The target was an HPF/RaiA family ribosome-associated protein from Planctomycetia.

Target sequence: MWVEVIGRGVEVDEAVRYRVERRLRFALGRFGGVLGRVAVHSADVNGPRGGVDKQCRVVADVTGCGYGPVVVQNAAADLAALIDRAADRAGRAVRRRMNRARLSGWRAAPAASEGN

Starting nanobody, numbered sequentially: QVQLQESGGGLVQAGGSLRLSCAASGSTSSISYTGWYRQAPGKEREFVAGISSGGYTDYADSVKGRFTISRDNAKNTVYLQMNSLKPEDTAVYYCAVAKRMLFGPAGSNEKGYDYWGQGTQVTVSS

Here is the predicted structure of the unmutated complex.
């Protein structure tokens, strides 16, 4: 799999990229054979006041299964905690997708084209 | 553009050691992952080792425990320390870099790499 980190109103510096890598390796690394593109969208959504003002959306493409992407979204004030929670939820959501597809007779096809 | 220069190849006896270097120049701040590949005569090119900009390392099972990948950011250089070399390690070794973040054995996907070096020959005699 490959990962893209996209910021809107939030700086995506080296510390953010490192944390995304660490957390996604932990949460998704074992699914690397069936995941294609994983997009991490971070945004500042409420402007200047404190409280819950950041969102993180993880979109994970599961290859060859015929289902749409796995999508999770979280909000928090702290970007690091936001990334951690979004990664954990993405891992659980991909696991649930894989379990559901297995029960319905879908089989992972790791030879699927990356361009799709 | 990124240019890559491999060095440190040569002839070595079985059980010996070599250190390969991959020096990067040009737009090096965009590099997120550096991988080493090798190709023996009549075989397909295979992944050997990789290192992310975050310092995570990945190894092929055939080299794990014998090879160590490392990075010197000040020199924009990635090293492959190859210990306990076997005749089966004889190949042309290539470095490659990617702008995208690559994970684990997924670094074995050659389509994920943007720039490739010219290669350096490693020959391990019995």
């Amino acid at each position: 799999m490959w990962v893209e980190v996209i910021g809107r109103g939030v700086e995506v510096d080296e510390a953010v990229r490192y944390r995304v890598e660490r957390r996604l390796r932990f949460a998704l690394g074992r699914f690397g054979g069936v995941l294609g593109r994983v997009a991490v969208h971070s945004a500042d959504v409420n402007g200047p006041r404190g409280g819950v003002d950041k969102q993180c959306r993880v979109v994970a493409d599961v290859t060859g299964c015929g289902y749409g992407p796995v999508v999770v979204q979280n909000a928090a004030a702290d970007l690091a905690a936001l990334i951690d929670r979004a990664a954990d939820r993405a891992g659980r959501a991909v696991r649930r997708r894989m379990n559901r597809a297995r029960l319905s007779g879908w089989r992972a096809a790791p030879a699927a084209s990356e361009g799709n | 553009q990124v240019q890559l220069q491999e060095s440190g190849g040569g002839l070595v006896q079985a059980g010996g050691s070599l250190r390969l270097s991959c020096a990067a120049s040009g737009s090096t701040s965009s590099i997120s992952y550096t991988g080493w590949y090798r190709q023996a005569p009549g075989k397909e090119r295979e992944f050997v080792a990789g290192i992310s900009s975050g310092g995570y390392t990945d190894y092929a099972d055939s080299v794990k425990g014998r090879f160590t990948i490392s990075r010197d950011n000040a020199k924009n250089t990635v090293y492959l320390q190859m210990n306990s070399l076997k005749p089966e390690d004889t190949a042309v070794y290539y470095c490659a870099v990617a702008k995208r973040m690559l994970f684990g054995p997924a670094g074995s996907n050659e389509k994920g790499y943007d720039y490739w070096g010219q290669g350096t020959q490693v020959t391990v005699s019995s």

All structures were computed, and the effect of each substitution was inferred from the modelled interface rather than measured.

The first step made two substitutions in the binder's CDR3, R to K at position 100 and F to I at position 103. R100 had rested against target W2, and F103 against target M1, V3, E21, L24 and R25. The pair was predicted to be advantageous, and this variant became the parent sequence. K100 kept the contact with W2, while I103 touched M1, V3 and R25 and formed a backbone-to-backbone hydrogen bond with M1. A smaller side chain may have let the loop settle against the target's first strand, although neither substitution could be credited alone.

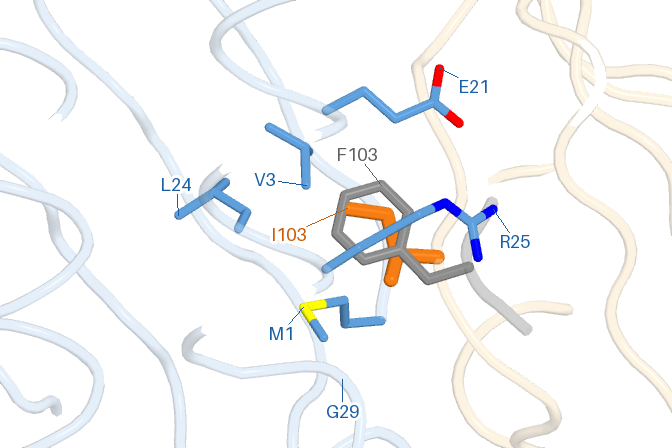
F to I at position 103, with the old side chain in gray, the new one in orange and target M1, V3, E21, L24, R25 and G29 in blue. In every panel, a dashed line is a polar contact in that particular model; the discussion ignores those that don't recur across predictions.

The next step changed I to W at position 103, where the isoleucine lay against target M1, V3 and R25. Computed binding went down sharply. The model could not place the variant reliably, so its contacts were unknown. A site that had accommodated phenylalanine and isoleucine probably lacked room for tryptophan's double ring.

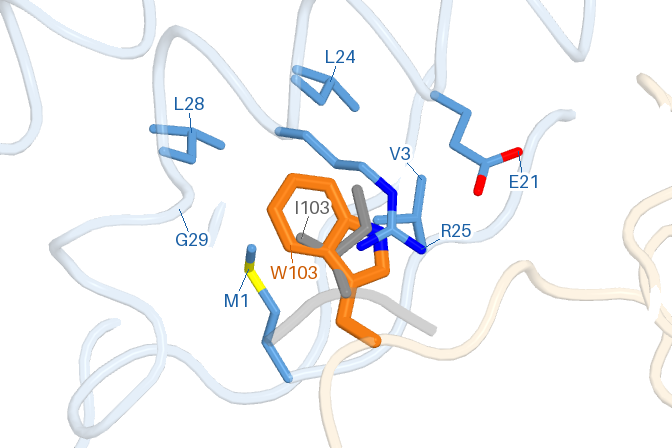
I to W at position 103, shown with target M1, V3, E21, L24, R25, L28 and G29.

In CDR2, S to E at position 52 replaced a serine that was hydrogen bonded to target E21. The substitution was predicted to be severely damaging, and no dependable complex emerged. Glutamate is longer than serine and normally cannot donate a hydrogen bond, so it probably removed an interaction while pushing a negative charge toward another.

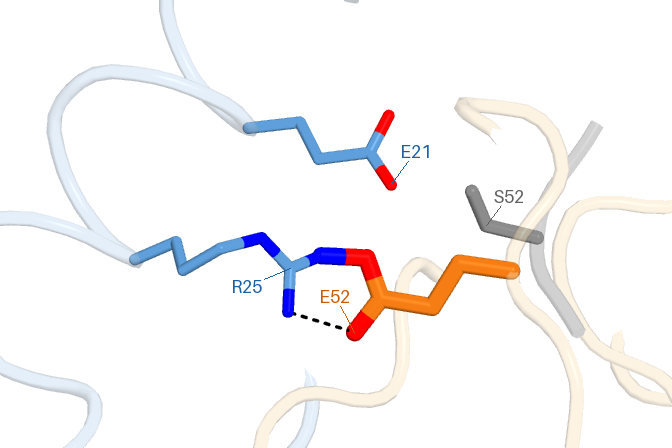
S to E at position 52, shown with target E21 and R25.

Two CDR3 substitutions followed, L to F at position 102 and S to D at position 108. L102 had leaned on target W2, whereas S108 had no consistent partner on the target. The variant came out far behind in the prediction, with its placement uncertain. The ring might have crowded W2, or the new charge might have disturbed the loop, but the effects could not be separated.

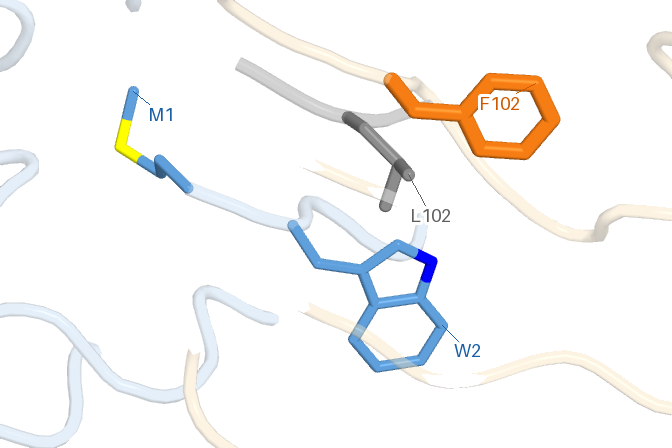
L to F at position 102, shown with target M1 and W2.

The following step combined G to Y at position 54 in CDR2 with M to W at position 101 in CDR3. G54 had only grazed target Y18 and E21. M101 had touched target V3, R17 and E21, and its backbone was hydrogen bonded to that of V3. This variant was predicted to bind more weakly. Y54 formed a hydrogen bond to target E14 and lay against R17, Y18 and E21. W101 kept the methionine's contacts, reached target V5 and V20, and added a hydrogen bond to E21. The binder also shifted on the target, suggesting that the large rings gained their contacts at the expense of the overall fit.

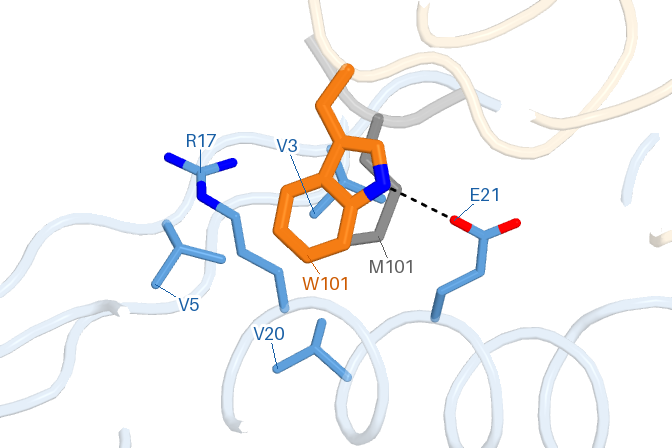
M to W at position 101, shown with target V3, V5, R17, V20 and E21.

Within CDR2, G to N at position 54 was then paired with Y to W at position 56. The glycine sat at the edge of contact with target Y18 and E21, and the tyrosine lay against target E21 and R25. By the model, the variant was much less likely to bind, and its position on the target was unresolved. Either the loss of glycine's flexibility or the bulk of tryptophan could have been responsible.

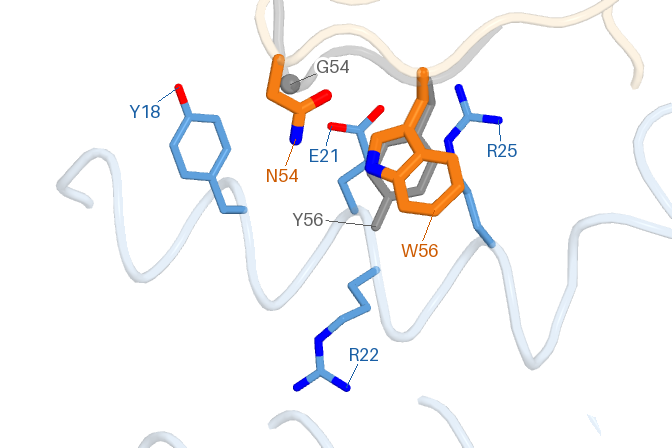
Y to W at position 56 and G to N at position 54, overlaid on the earlier design's pose with target Y18, E21, R22 and R25.

A single substitution, Y to F at position 56, removed the hydroxyl from the binder ring that touched target E21 and R25. Computed binding went up, and F56 was carried into the parent sequence. The ring now lay across Y18, E21, R22 and R25 on the target helix, and binder S32 in CDR1 gained a hydrogen bond to target R17. Long charged side chains have nonpolar stems on which a ring can rest. The hydroxyl had no evident partner, and its removal may have let the ring sit more comfortably there.

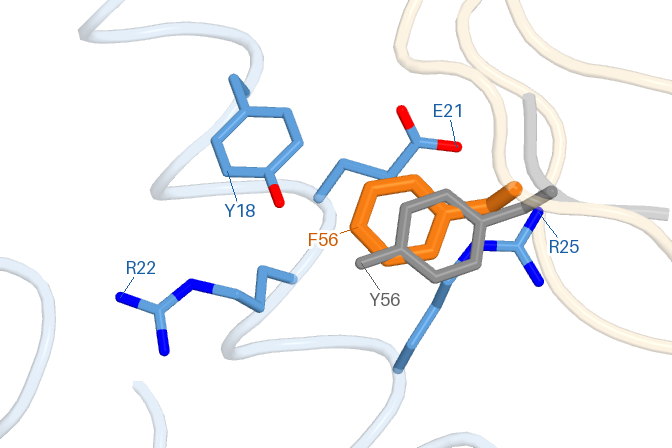
Y to F at position 56, shown with target Y18, E21, R22 and R25.

Next came S to I at position 52, again replacing the binder's hydrogen bond partner for target E21. The variant fell far behind in the prediction and had no trustworthy binding arrangement. Since isoleucine is uncharged, repulsion could not explain both results at this position. Added bulk and the missing hydroxyl were the likelier common causes.

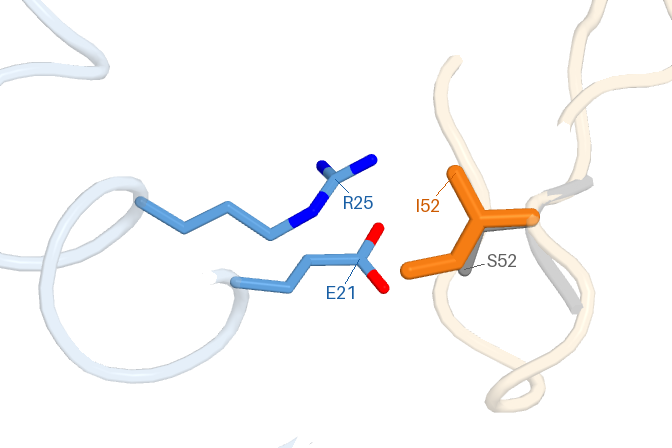
S to I at position 52, overlaid on the earlier design's pose with target E21 and R25.

The next step joined F to M at position 56 with I to K at position 103. F56 had covered target Y18, E21, R22 and R25, while I103 had touched target M1, V3, E21 and R25 and bonded to the M1 backbone. Together they were predicted to be very damaging, and the model settled on no clear complex. Losing a flat ring and putting a charge in a partly nonpolar site were both plausible causes.

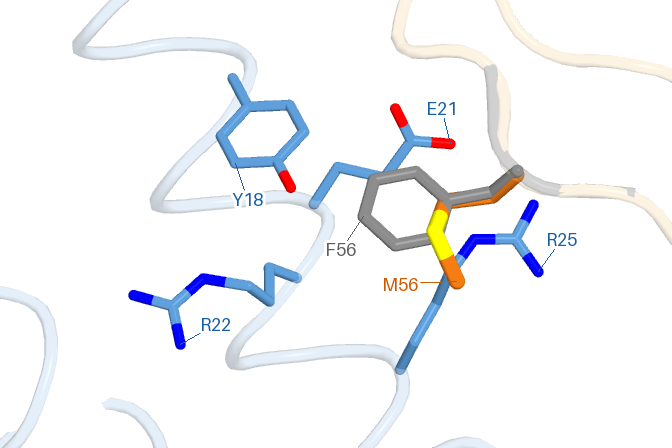
F to M at position 56, overlaid on the earlier design's pose with target Y18, E21, R22 and R25.

F to I at position 56 exchanged the ring lying on target Y18, E21, R22 and R25 for a branched aliphatic group. Much weaker binding was predicted. I56 touched the same target residues, but binder L102 lost a backbone hydrogen bond to target R25. The contacts only partly explained so large a drop. A flat aromatic face may have supported R25 in a way that isoleucine could not.

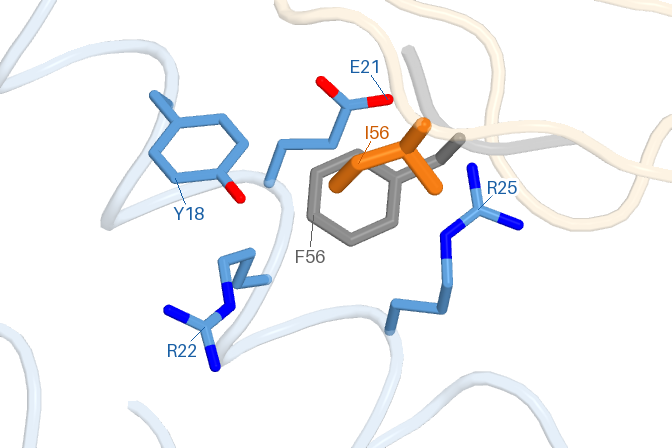
F to I at position 56, shown with target Y18, E21, R22 and R25.

Farther along CDR3, G to W at position 112 replaced a residue with no steady hold on the target. The variant came out ahead in the prediction and became the parent sequence. W112 rested against target M1 and W2, and binder A106 also came into contact with M1. The large ring probably helped by covering exposed nonpolar surface at the edge of the interface, where there was room for it.

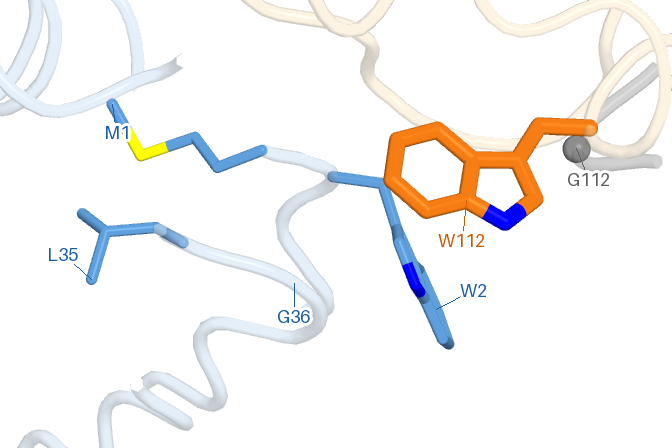
G to W at position 112, shown with target M1, W2, L35 and G36.

M to I at position 101 then altered the binder residue that touched target V3, R17 and E21 and paired with the V3 backbone. Computed binding went down. I101 kept the backbone bond and the contacts with V3 and E21 but no longer reached R17, and binder L102 lost touch with target W2. Methionine's long, flexible chain seemed to suit this space better than a shorter one branched near the backbone.

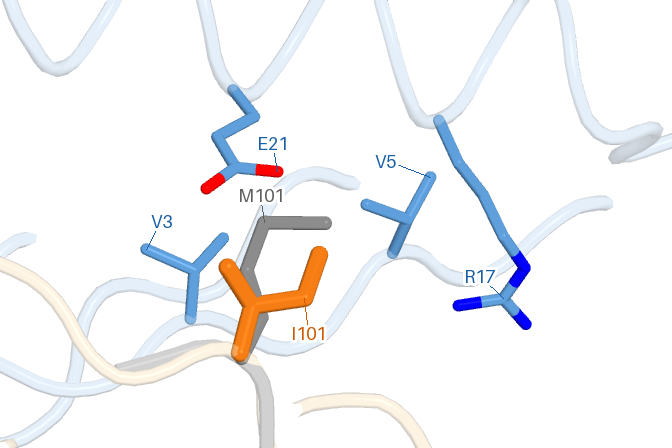
M to I at position 101, shown with target V3, V5, R17 and E21.

Another step combined F to Y at position 56 with M to I at position 101. The phenylalanine had spanned target Y18, E21, R22 and R25, and the methionine target V3, R17 and E21. The model rated this variant less likely to bind. Y56 retained only E21 and R25, and I101 again missed R17. Binder G54 gained a backbone hydrogen bond to E21, but the salt bridge from binder D58 to R25 disappeared, as did the contacts of binder L102 with target W2 and binder I103 with V3. The result agreed with the earlier single substitutions at both positions.

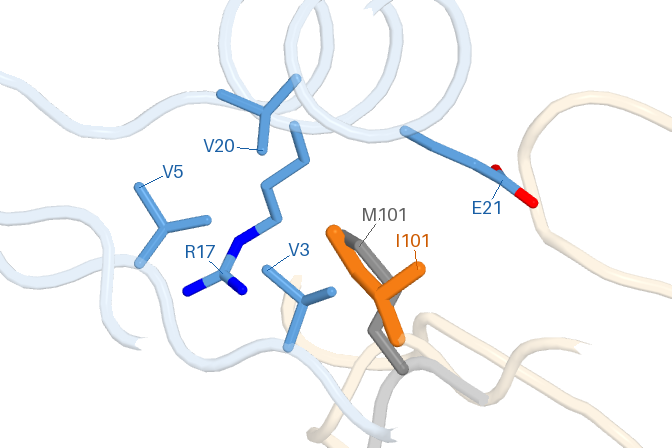
M to I at position 101, shown with target V3, V5, R17, V20 and E21.

I to R at position 103 placed a long, charged side chain where isoleucine had met target M1, V3, E21 and R25 and bonded to the M1 backbone. The substitution was predicted to be strongly damaging, leaving no credible placement for the binder. Although E21 offered an opposite charge, the site was probably too confined and nonpolar for arginine, and R25 may have repelled it.

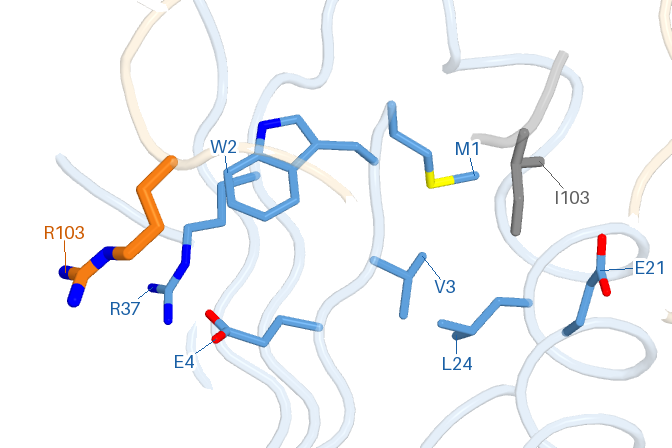
I to R at position 103, overlaid on the earlier design's pose with target M1, W2, V3, E4, E21, L24 and R37.

M to I at position 101 was also combined with P to D at position 105. M101 had touched target V3, R17 and E21, and P105 had rested on target G32 and G33. The pair was predicted to bind more weakly. D105 made no lasting contact, I101 fell short of R17, and binder L102 and I103 lost target W2 and V3, respectively. Proline may have suited the flat glycine surface, but I101 alone had already been unfavorable in the model, so the aspartate's share was unclear.

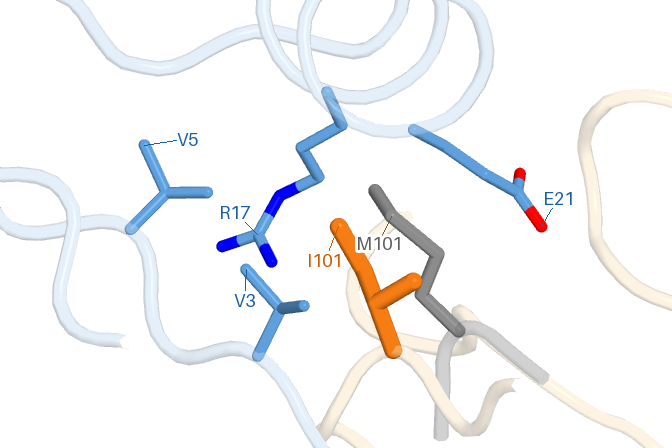
M to I at position 101, shown with target V3, V5, R17 and E21.

S to W at position 52 put a bulky ring in place of the serine bonded to target E21. Computed binding dropped steeply, and the arrangement of the complex was left in doubt. Acidic, aliphatic and aromatic replacements had now fared alike, which pointed to a tight space suited to a small hydrogen bond donor.

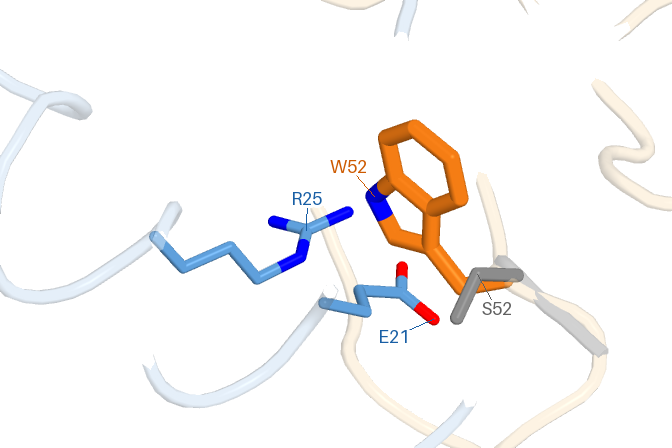
S to W at position 52, overlaid on the earlier design's pose with target E21 and R25.

The best design overall carried Y to F at position 56, R to K at position 100, F to I at position 103 and G to W at position 112. It came out far ahead of the starting nanobody in the prediction, with a confidently modelled interface.

Final sequence: QVQLQESGGGLVQAGGSLRLSCAASGSTSSISYTGWYRQAPGKEREFVAGISSGGFTDYADSVKGRFTISRDNAKNTVYLQMNSLKPEDTAVYYCAVAKKMLIGPAGSNEKWYDYWGQGTQVTVSS

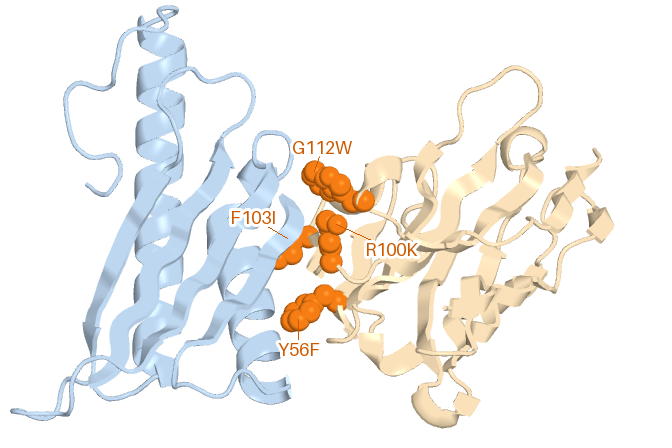
The final complex, with the target in pale blue, the binder in pale orange and side chains differing from the start as orange spheres.

The predictions favored a binder that held both the target's first strand, M1 to V3, and its helix from R17 to R25. On the helix, they favored a small serine at binder position 52 bonded to E21 and an aromatic ring at 56, preferably phenylalanine. The best design also retained binder S32 against R17 and binder D58 against R25, though neither was varied.

Along the strand, the favored CDR3 made backbone hydrogen bonds through a flexible methionine at 101 and a compact, nonpolar isoleucine at 103, with K100 and L102 against target W2 and P105 on the target's glycines. Extra bulk was rewarded at position 112, where tryptophan covered target M1 and W2. The predictions argued against larger residues at 52, tryptophan or arginine at 103, and isoleucine at 56 or 101, and they did not reward added contacts that came with a shift of the whole binder.